How can a nanobody grip a sheet of strands where greasy side chains lie among charged groups and exposed backbone? It must cover the hydrophobic surface without stranding the polar groups it takes away from water. The target here is an RHS repeat protein from Pseudomonas. All structures and binding outcomes below are computed, not measured.

Target sequence: MTIVNPYGRKTTYHFQFIQGIKYITSIEGEPSPNCPSSNSTFTYDDQGLLTSKRDNNGNLTTYQYSARGLETSRTEAAGTPQARTITTDWHPTLFLPVQVSEPGRITRYQYDAEGRKTGETVTTR

Starting nanobody: QVQLVETGGGLVQPGGSLRLSCTASGYAYPDSVDNWVRQAPGKGLEWLSGIKWLSGETYYVDSVKGRFTISRDNAKNTLYLQMNSLQPDDTAVYFCARSVGDSFFGPPFFYWGQGTQVTVSS

The two are predicted to dock like this:
């Protein structure tokens, strides 16, 4: 399955069915001036959630989820000394992040009653 | 379980309008780009529009600018496409597709819906 962006660049998707649901297992991307070639591979859990991504440079990202399927953490450069973990706290019932915590930075989000973002506060260390 | 479900397709006369919806269940990310992609009969996939989940920044290909409007309701994890001034060459299966990460618009997209048919014909 291939997509061509407005600049004529192709992205080719390979997929397979897992428990009757289609999942992308690899992506082949043609290079462009601002986007190098991207040949990535992916793994999924039995709920269809992305558990890992490895790009064509071998960089590994891993993901963790709450019981609701909401991403609670992501570890970039996993398995290396440069690994960094980003965590997300979620609204108890809505699909709204309330806080994202990174090394040296915490971002908190505010919402109105309709769930529209009204602001954010960044704390650095 | 991860699912994306498109609704709102159908048959419409030229010049008409439709509103597509795509509801995601079983997942959410603090950063994503939500997208609409279509496949016309006998043609490849065409990326149409994207919206960054938190910032609301949008992108449109030139062929739909001014006619199509992407929007979303983050609280409901639902994506919309308002399509106005539809013409026969807009006839296609329309897919919602989502990425993880917000670096730029466009592929790759990790999660895809089943698609909804839009037919523009007199």
């Amino acid at each position: 399955m291939t997509i061509v962006n407005p600049y004529g660049r192709k992205t080719t998707y390979h997929f397979q069915f897992i428990q009757g649901i289609k999942y992308i297992t690899s992506i082949e991307g043609e290079p462009s001036p601002n986007c190098p070639s991207s040949n990535s591979t992916f793994t999924y859990d039995d709920q269809g959630l992305l558990t890992s991504k490895r790009d064509n440079n071998g960089n590994l990202t891993t993901y963790q989820y709450s019981a609701r399927g909401l991403e609670t953490s992501r570890t970039e450069a996993a398995g290396t000394p440069q690994a960094r973990t980003i965590t997300t706290d979620w609204h108890p019932t809505l699909f709204l992040p309330v806080q994202v915590s990174e090394p040296g930075r915490i971002t908190r989000y505010q919402y109105d009653a309709e769930g529209r973002k009204t602001g954010e506060t960044v704390t650095t260390r | 379980q991860v699912q994306l479900v498109e609704t709102g397709g159908g048959l419409v006369q030229p010049g008409g309008s439709l509103r597509l919806s795509c509801t995601a269940s079983g997942y959410a990310y603090p950063d994503s780009v939500d997208n609409w992609v279509r496949q016309a009969p006998g043609k490849g996939l065409e990326w149409l529009s994207g919206i960054k989940w938190l910032s609301g920044e949008t992108y449109y290909v030139d062929s739909v600018k001014g006619r199509f409007t992407i929007s979303r309701d983050n609280a409901k994890n639902t994506l919309y496409l308002q399509m106005n001034s539809l013409q026969p060459d807009d006839t296609a299966v329309y897919f919602c597709a989502r990425s993880v990460g917000d670096s730029f618009f466009g592929p790759p997209f990790f999660y895809w819906g089943q698609g909804t048919q839009v037919t523009v014909s007199s």

Numbering is sequential along each chain, not by an antibody scheme. Each round mutates the incumbent, the best binder so far.

Problem: Are G26→A in CDR1 and Y111→H in CDR3 together expected to enhance or reduce affinity?

Solution: They are expected to reduce it, so the starting design stays. Binder G26 lay lightly against target L49, R68 and G69, while binder Y111 hydrogen-bonded to the backbone of target L50. The variant cannot be placed reliably, so contacts do not explain the loss, and neither mutation can be singled out.

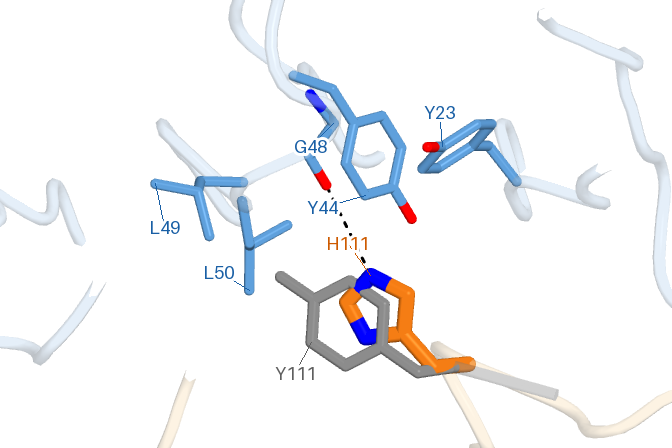
Y111→H near target Y44, L49 and L50, with the old side chain gray, the new one orange and target residues blue. Dashes in these pictures mark polar contacts in a single prediction; some don't hold up in repeat predictions, and the text doesn't count them.

Problem: Is the nanobody predicted to bind better with D31→F in CDR1 and W53→R in CDR2?

Solution: Yes, far better, and both mutations are carried forward. Position 31 trades a salt bridge with target R74 for hydrophobic contact with target V100. Position 53 gives up packing against target W90, F95 and P97 and hydrogen-bonds to the F95 backbone. Burying a phenyl ring and satisfying a backbone group could both help, but their shares cannot be separated.

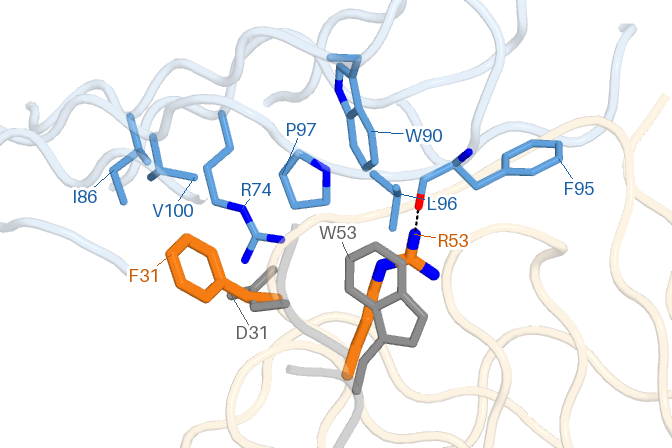
W53→R and D31→F amid target R74, W90, F95 and V100.

Problem: Say we engineer R53→E into the binder. Is the prediction a gain, a loss or no real change?

Solution: A large loss, so arginine stays. Its hydrogen bond to the target F95 backbone disappears, and glutamate only grazes that residue. A backbone carbonyl needs a donor, which probably explains why a carboxylate serves so poorly.

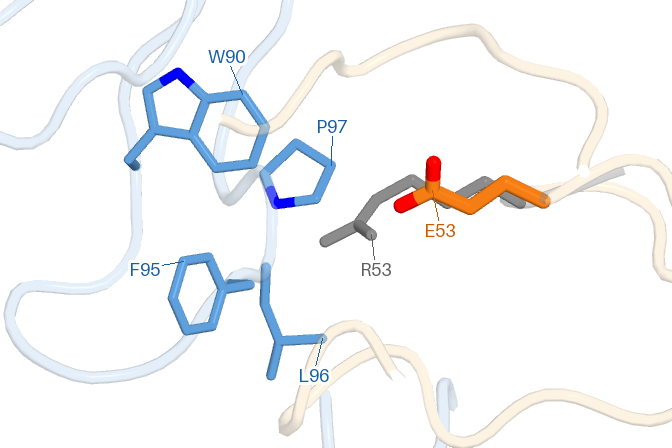
R53→E beside target W90, F95 and P97.

Problem: Rank P108→L in CDR3 against the incumbent: which is modelled to bind more strongly?

Solution: Neither; they look equivalent, and proline stays. Proline rests on target I27, whereas leucine reaches target P6. One nonpolar contact seems to be worth about as much as the other.

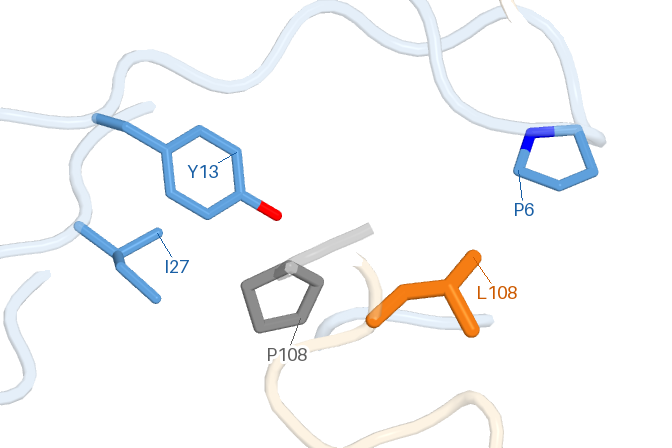
P108→L near target P6, Y13 and I27.

Problem: How does the CDR1 variant P30→N stack up against the incumbent on predicted binding?

Solution: Far behind, and it is dropped. Proline lay against target E71, T88 and W90. No dependable arrangement emerges for the variant, so the cause is uncertain, though a polar amide may be unwelcome beside the target's tryptophan.

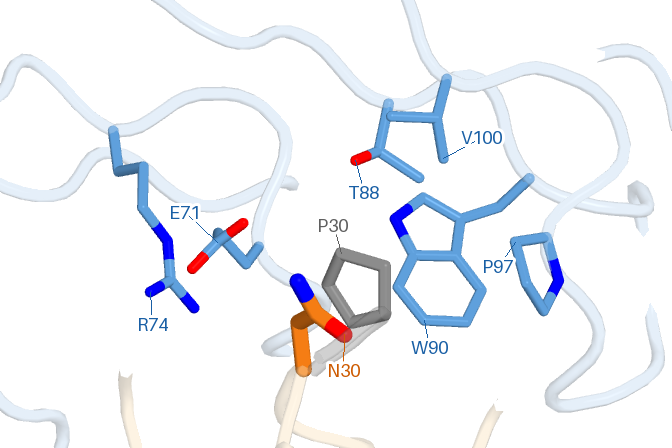
P30→N, laid onto the earlier design's pose, near target E71, T88 and W90.

Problem: What is the computed verdict on Y29→S in CDR1: a help, a hindrance or neither?

Solution: A help, and serine joins the incumbent. Tyrosine hydrogen-bonded to target Y65 and leaned on both Y65 and E71. Serine hydrogen-bonds to E71 instead, while binder Y27 settles onto target L49 and Y65. The small hydroxyl side chain may both suit the carboxylate and make room for the neighbouring ring.

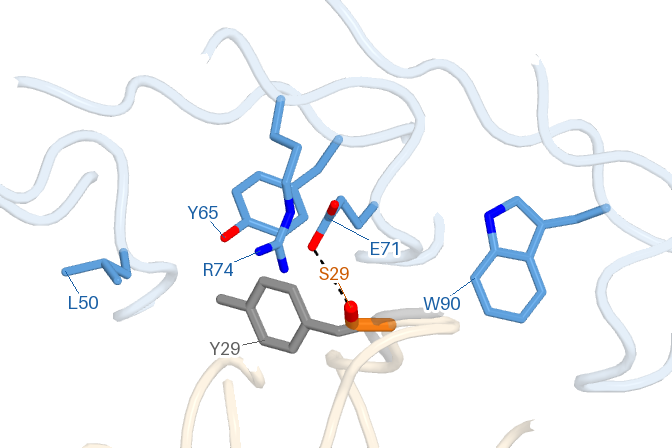
Y29→S beside target Y65, E71 and R74.

Problem: Is F110→I in CDR3 expected to raise or lower affinity?

Solution: It is expected to do neither, and phenylalanine remains. Both side chains touch target F42, with isoleucine exchanging target L50 for Y44. This patch apparently accepts a branched hydrophobe as readily as a ring.

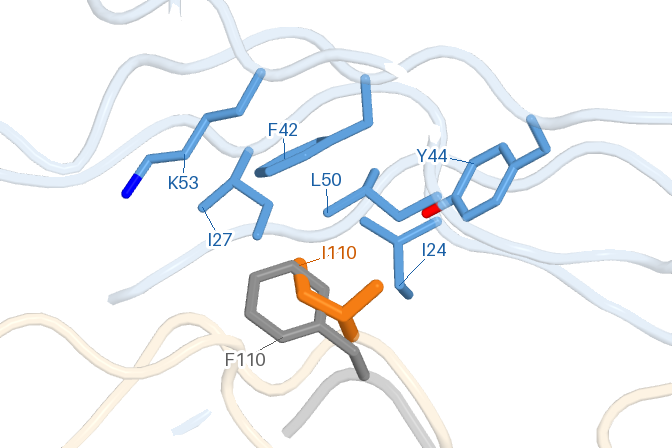
F110→I near target F42, Y44 and L50.

Problem: Does modelled binding improve with G26→I and S29→M, both in CDR1?

Solution: No, it is far worse, and both are discarded. Isoleucine, like glycine, only skims the target loop around R68 and G69. Methionine spreads over target L50, Y63, Y65 and E71 but forfeits serine's hydrogen bond. Backbone bonds from binder Q1 to target Q47 and binder A28 to target G69 also vanish. Added bulk may displace the loop, though either mutation could be responsible.

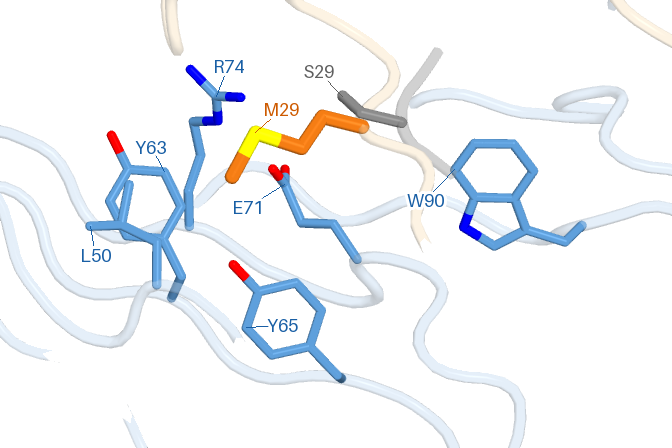
S29→M amid target L50, Y63, Y65 and E71.

Problem: Suppose we introduce F31→A. Does computed binding show a gain, a loss or little change?

Solution: A loss, so phenylalanine is kept. In the incumbent its ring covers target R74, I86 and V100, while alanine scarcely reaches R74. This lone mutation suggests that the ring's packing matters in its own right.

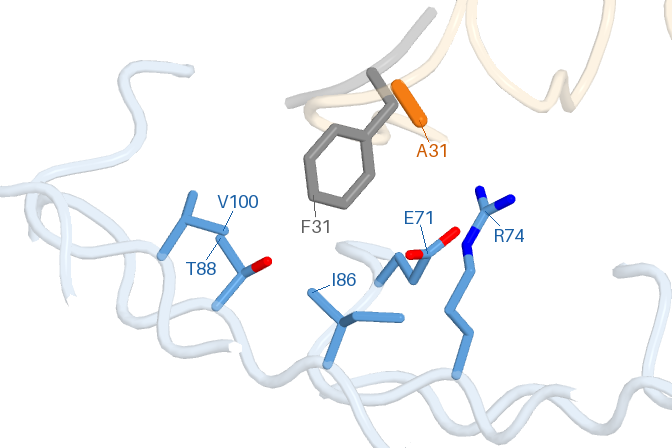
F31→A near target R74, I86 and V100.

Problem: Which is predicted to bind more strongly, the S29→F variant or the incumbent?

Solution: The incumbent, by a wide margin. Phenylalanine touches target Y65 and E71 but cannot supply serine's hydrogen bond, and binder Y27 loses its hold on target L49 and Y65. The two binder rings appear to compete for one surface.

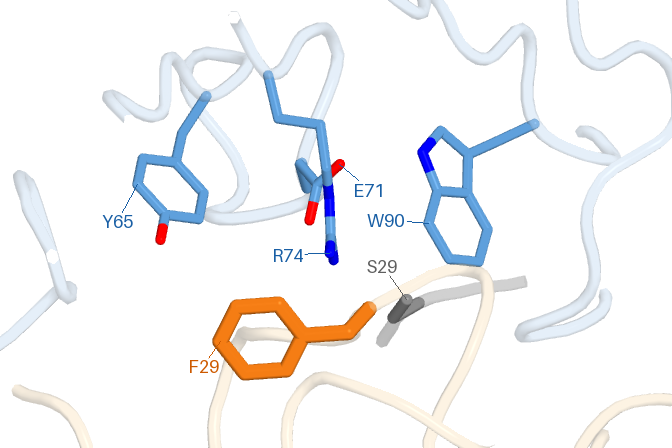
S29→F beside target Y65, E71 and R74.

Problem: Where does P30→I stand against the incumbent on modelled binding?

Solution: Ahead, and it becomes the incumbent. Proline by now contacted target T88, W90, P97 and V100, and isoleucine retains the last three. Those contacts alone do not explain the gain. The branched side chain may fit the hydrophobic patch more snugly, or removing proline may relax the loop.

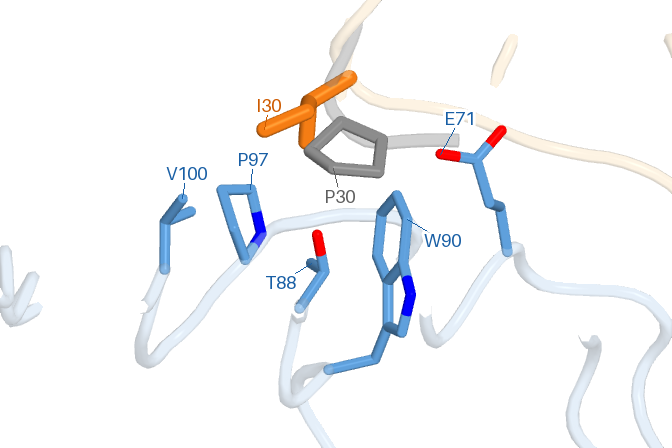
P30→I near target T88, W90, P97 and V100.

Problem: Would S29→Y help predicted binding, hinder it or do neither?

Solution: It hinders it greatly, and serine stays. Serine now hydrogen-bonds to both E71 and R74 of the target. Tyrosine bonds instead to target Y65 and the L50 backbone, and lies against Y63, Y65 and E71. As with phenylalanine, binder Y27 loses target L49 and Y65, so the new bonds apparently cannot repay what is disrupted.

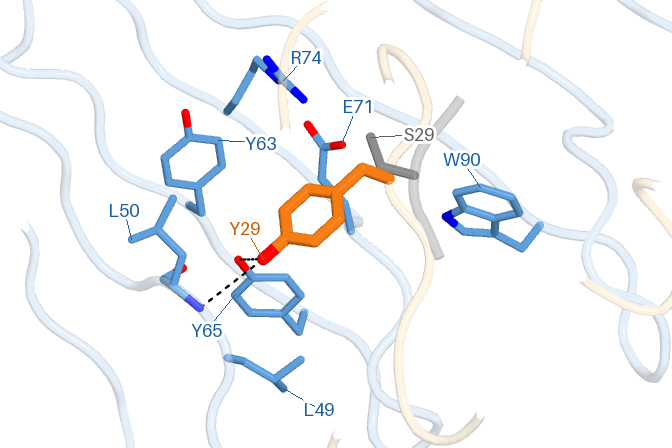
S29→Y amid target L50, Y63, Y65, E71 and R74.

Problem: Should we expect A28→W in CDR1 to enhance or reduce affinity?

Solution: A sharp reduction is expected, and alanine is retained. Both residues pair their backbone with target G69 and E71 and touch target W90. Tryptophan adds target L70 and F95, but the hydrogen bonds from binder V2 to target Q47 and binder R53 to target F95 are lost. The large indole probably shifts the binder off these other anchors.

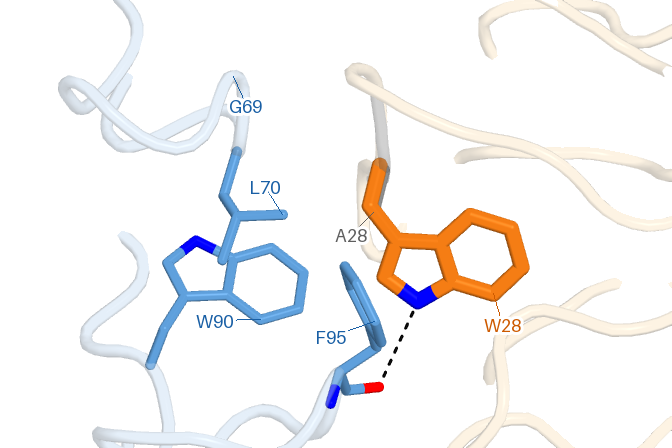
A28→W beside target G69, L70, W90 and F95.

Problem: Is binding predicted to be better with I30→V and Y111→S?

Solution: No, worse, and neither is adopted. Valine keeps isoleucine's partners, target W90, P97 and V100. Serine loses tyrosine's bond to the target L50 backbone and finds no lasting replacement, while binder F110 leaves target F42. Suspicion falls on position 111, but the paired mutations cannot prove it.

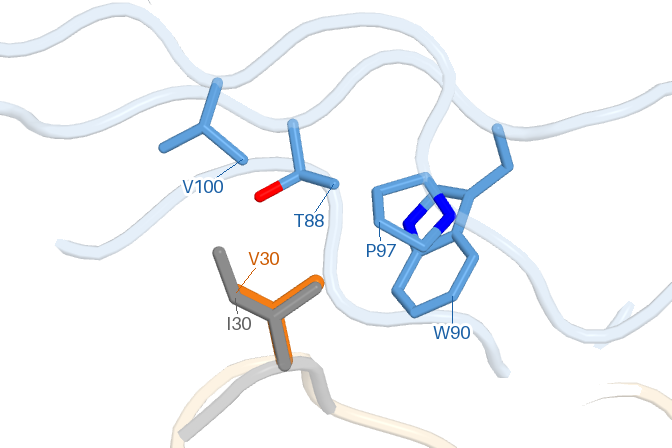
I30→V near target W90, P97 and V100.

Problem: Say we build P107→R into CDR3. Gain, loss or no real change in computed binding?

Solution: No real change, so proline stays. It sat against target N5, T11 and Y13, whereas arginine finds no consistent partner. Those contacts seem to contribute little.

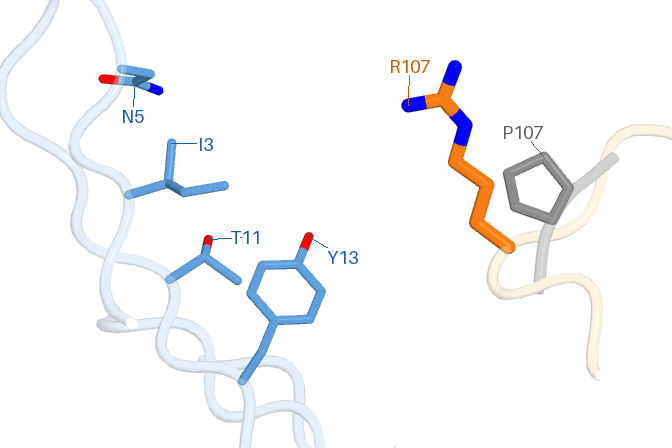
P107→R near target N5, T11 and Y13.

The best design overall carries Y29→S, P30→I, D31→F and W53→R. It is predicted to bind far better than the start, with a confidently modelled interface.

Final nanobody: QVQLVETGGGLVQPGGSLRLSCTASGYASIFSVDNWVRQAPGKGLEWLSGIKRLSGETYYVDSVKGRFTISRDNAKNTLYLQMNSLQPDDTAVYFCARSVGDSFFGPPFFYWGQGTQVTVSS

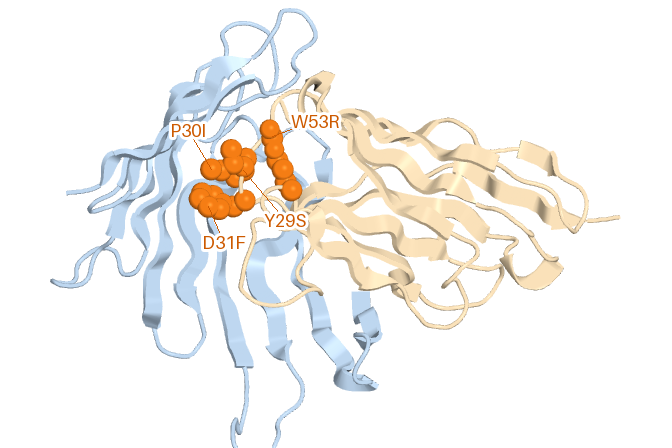
The final complex, with the target pale blue, the binder pale orange and side chains that differ from the start as orange spheres.

The predictions favor a binder centred on a closely fitted CDR1. Position 28 does best as a small alanine, its backbone paired with target G69 and E71. Position 29 prefers a small hydroxyl for target E71 and R74, leaving room for binder Y27. Hydrophobes follow: isoleucine at 30 for target W90, P97 and V100, and phenylalanine at 31 for target R74 and I86. In CDR2, position 53 favors a donor such as arginine for the target F95 backbone.

Keeping binder G26 and Y111 looks prudent, although each changes only in paired mutations, while positions 107, 108 and 110 tolerate the replacements tried. The predictions disfavor bulk at 28 or 29, asparagine at 30, truncation at 31 and an acid at 53. Extra local contacts seem a poor bargain when they cost the surrounding hydrogen bonds.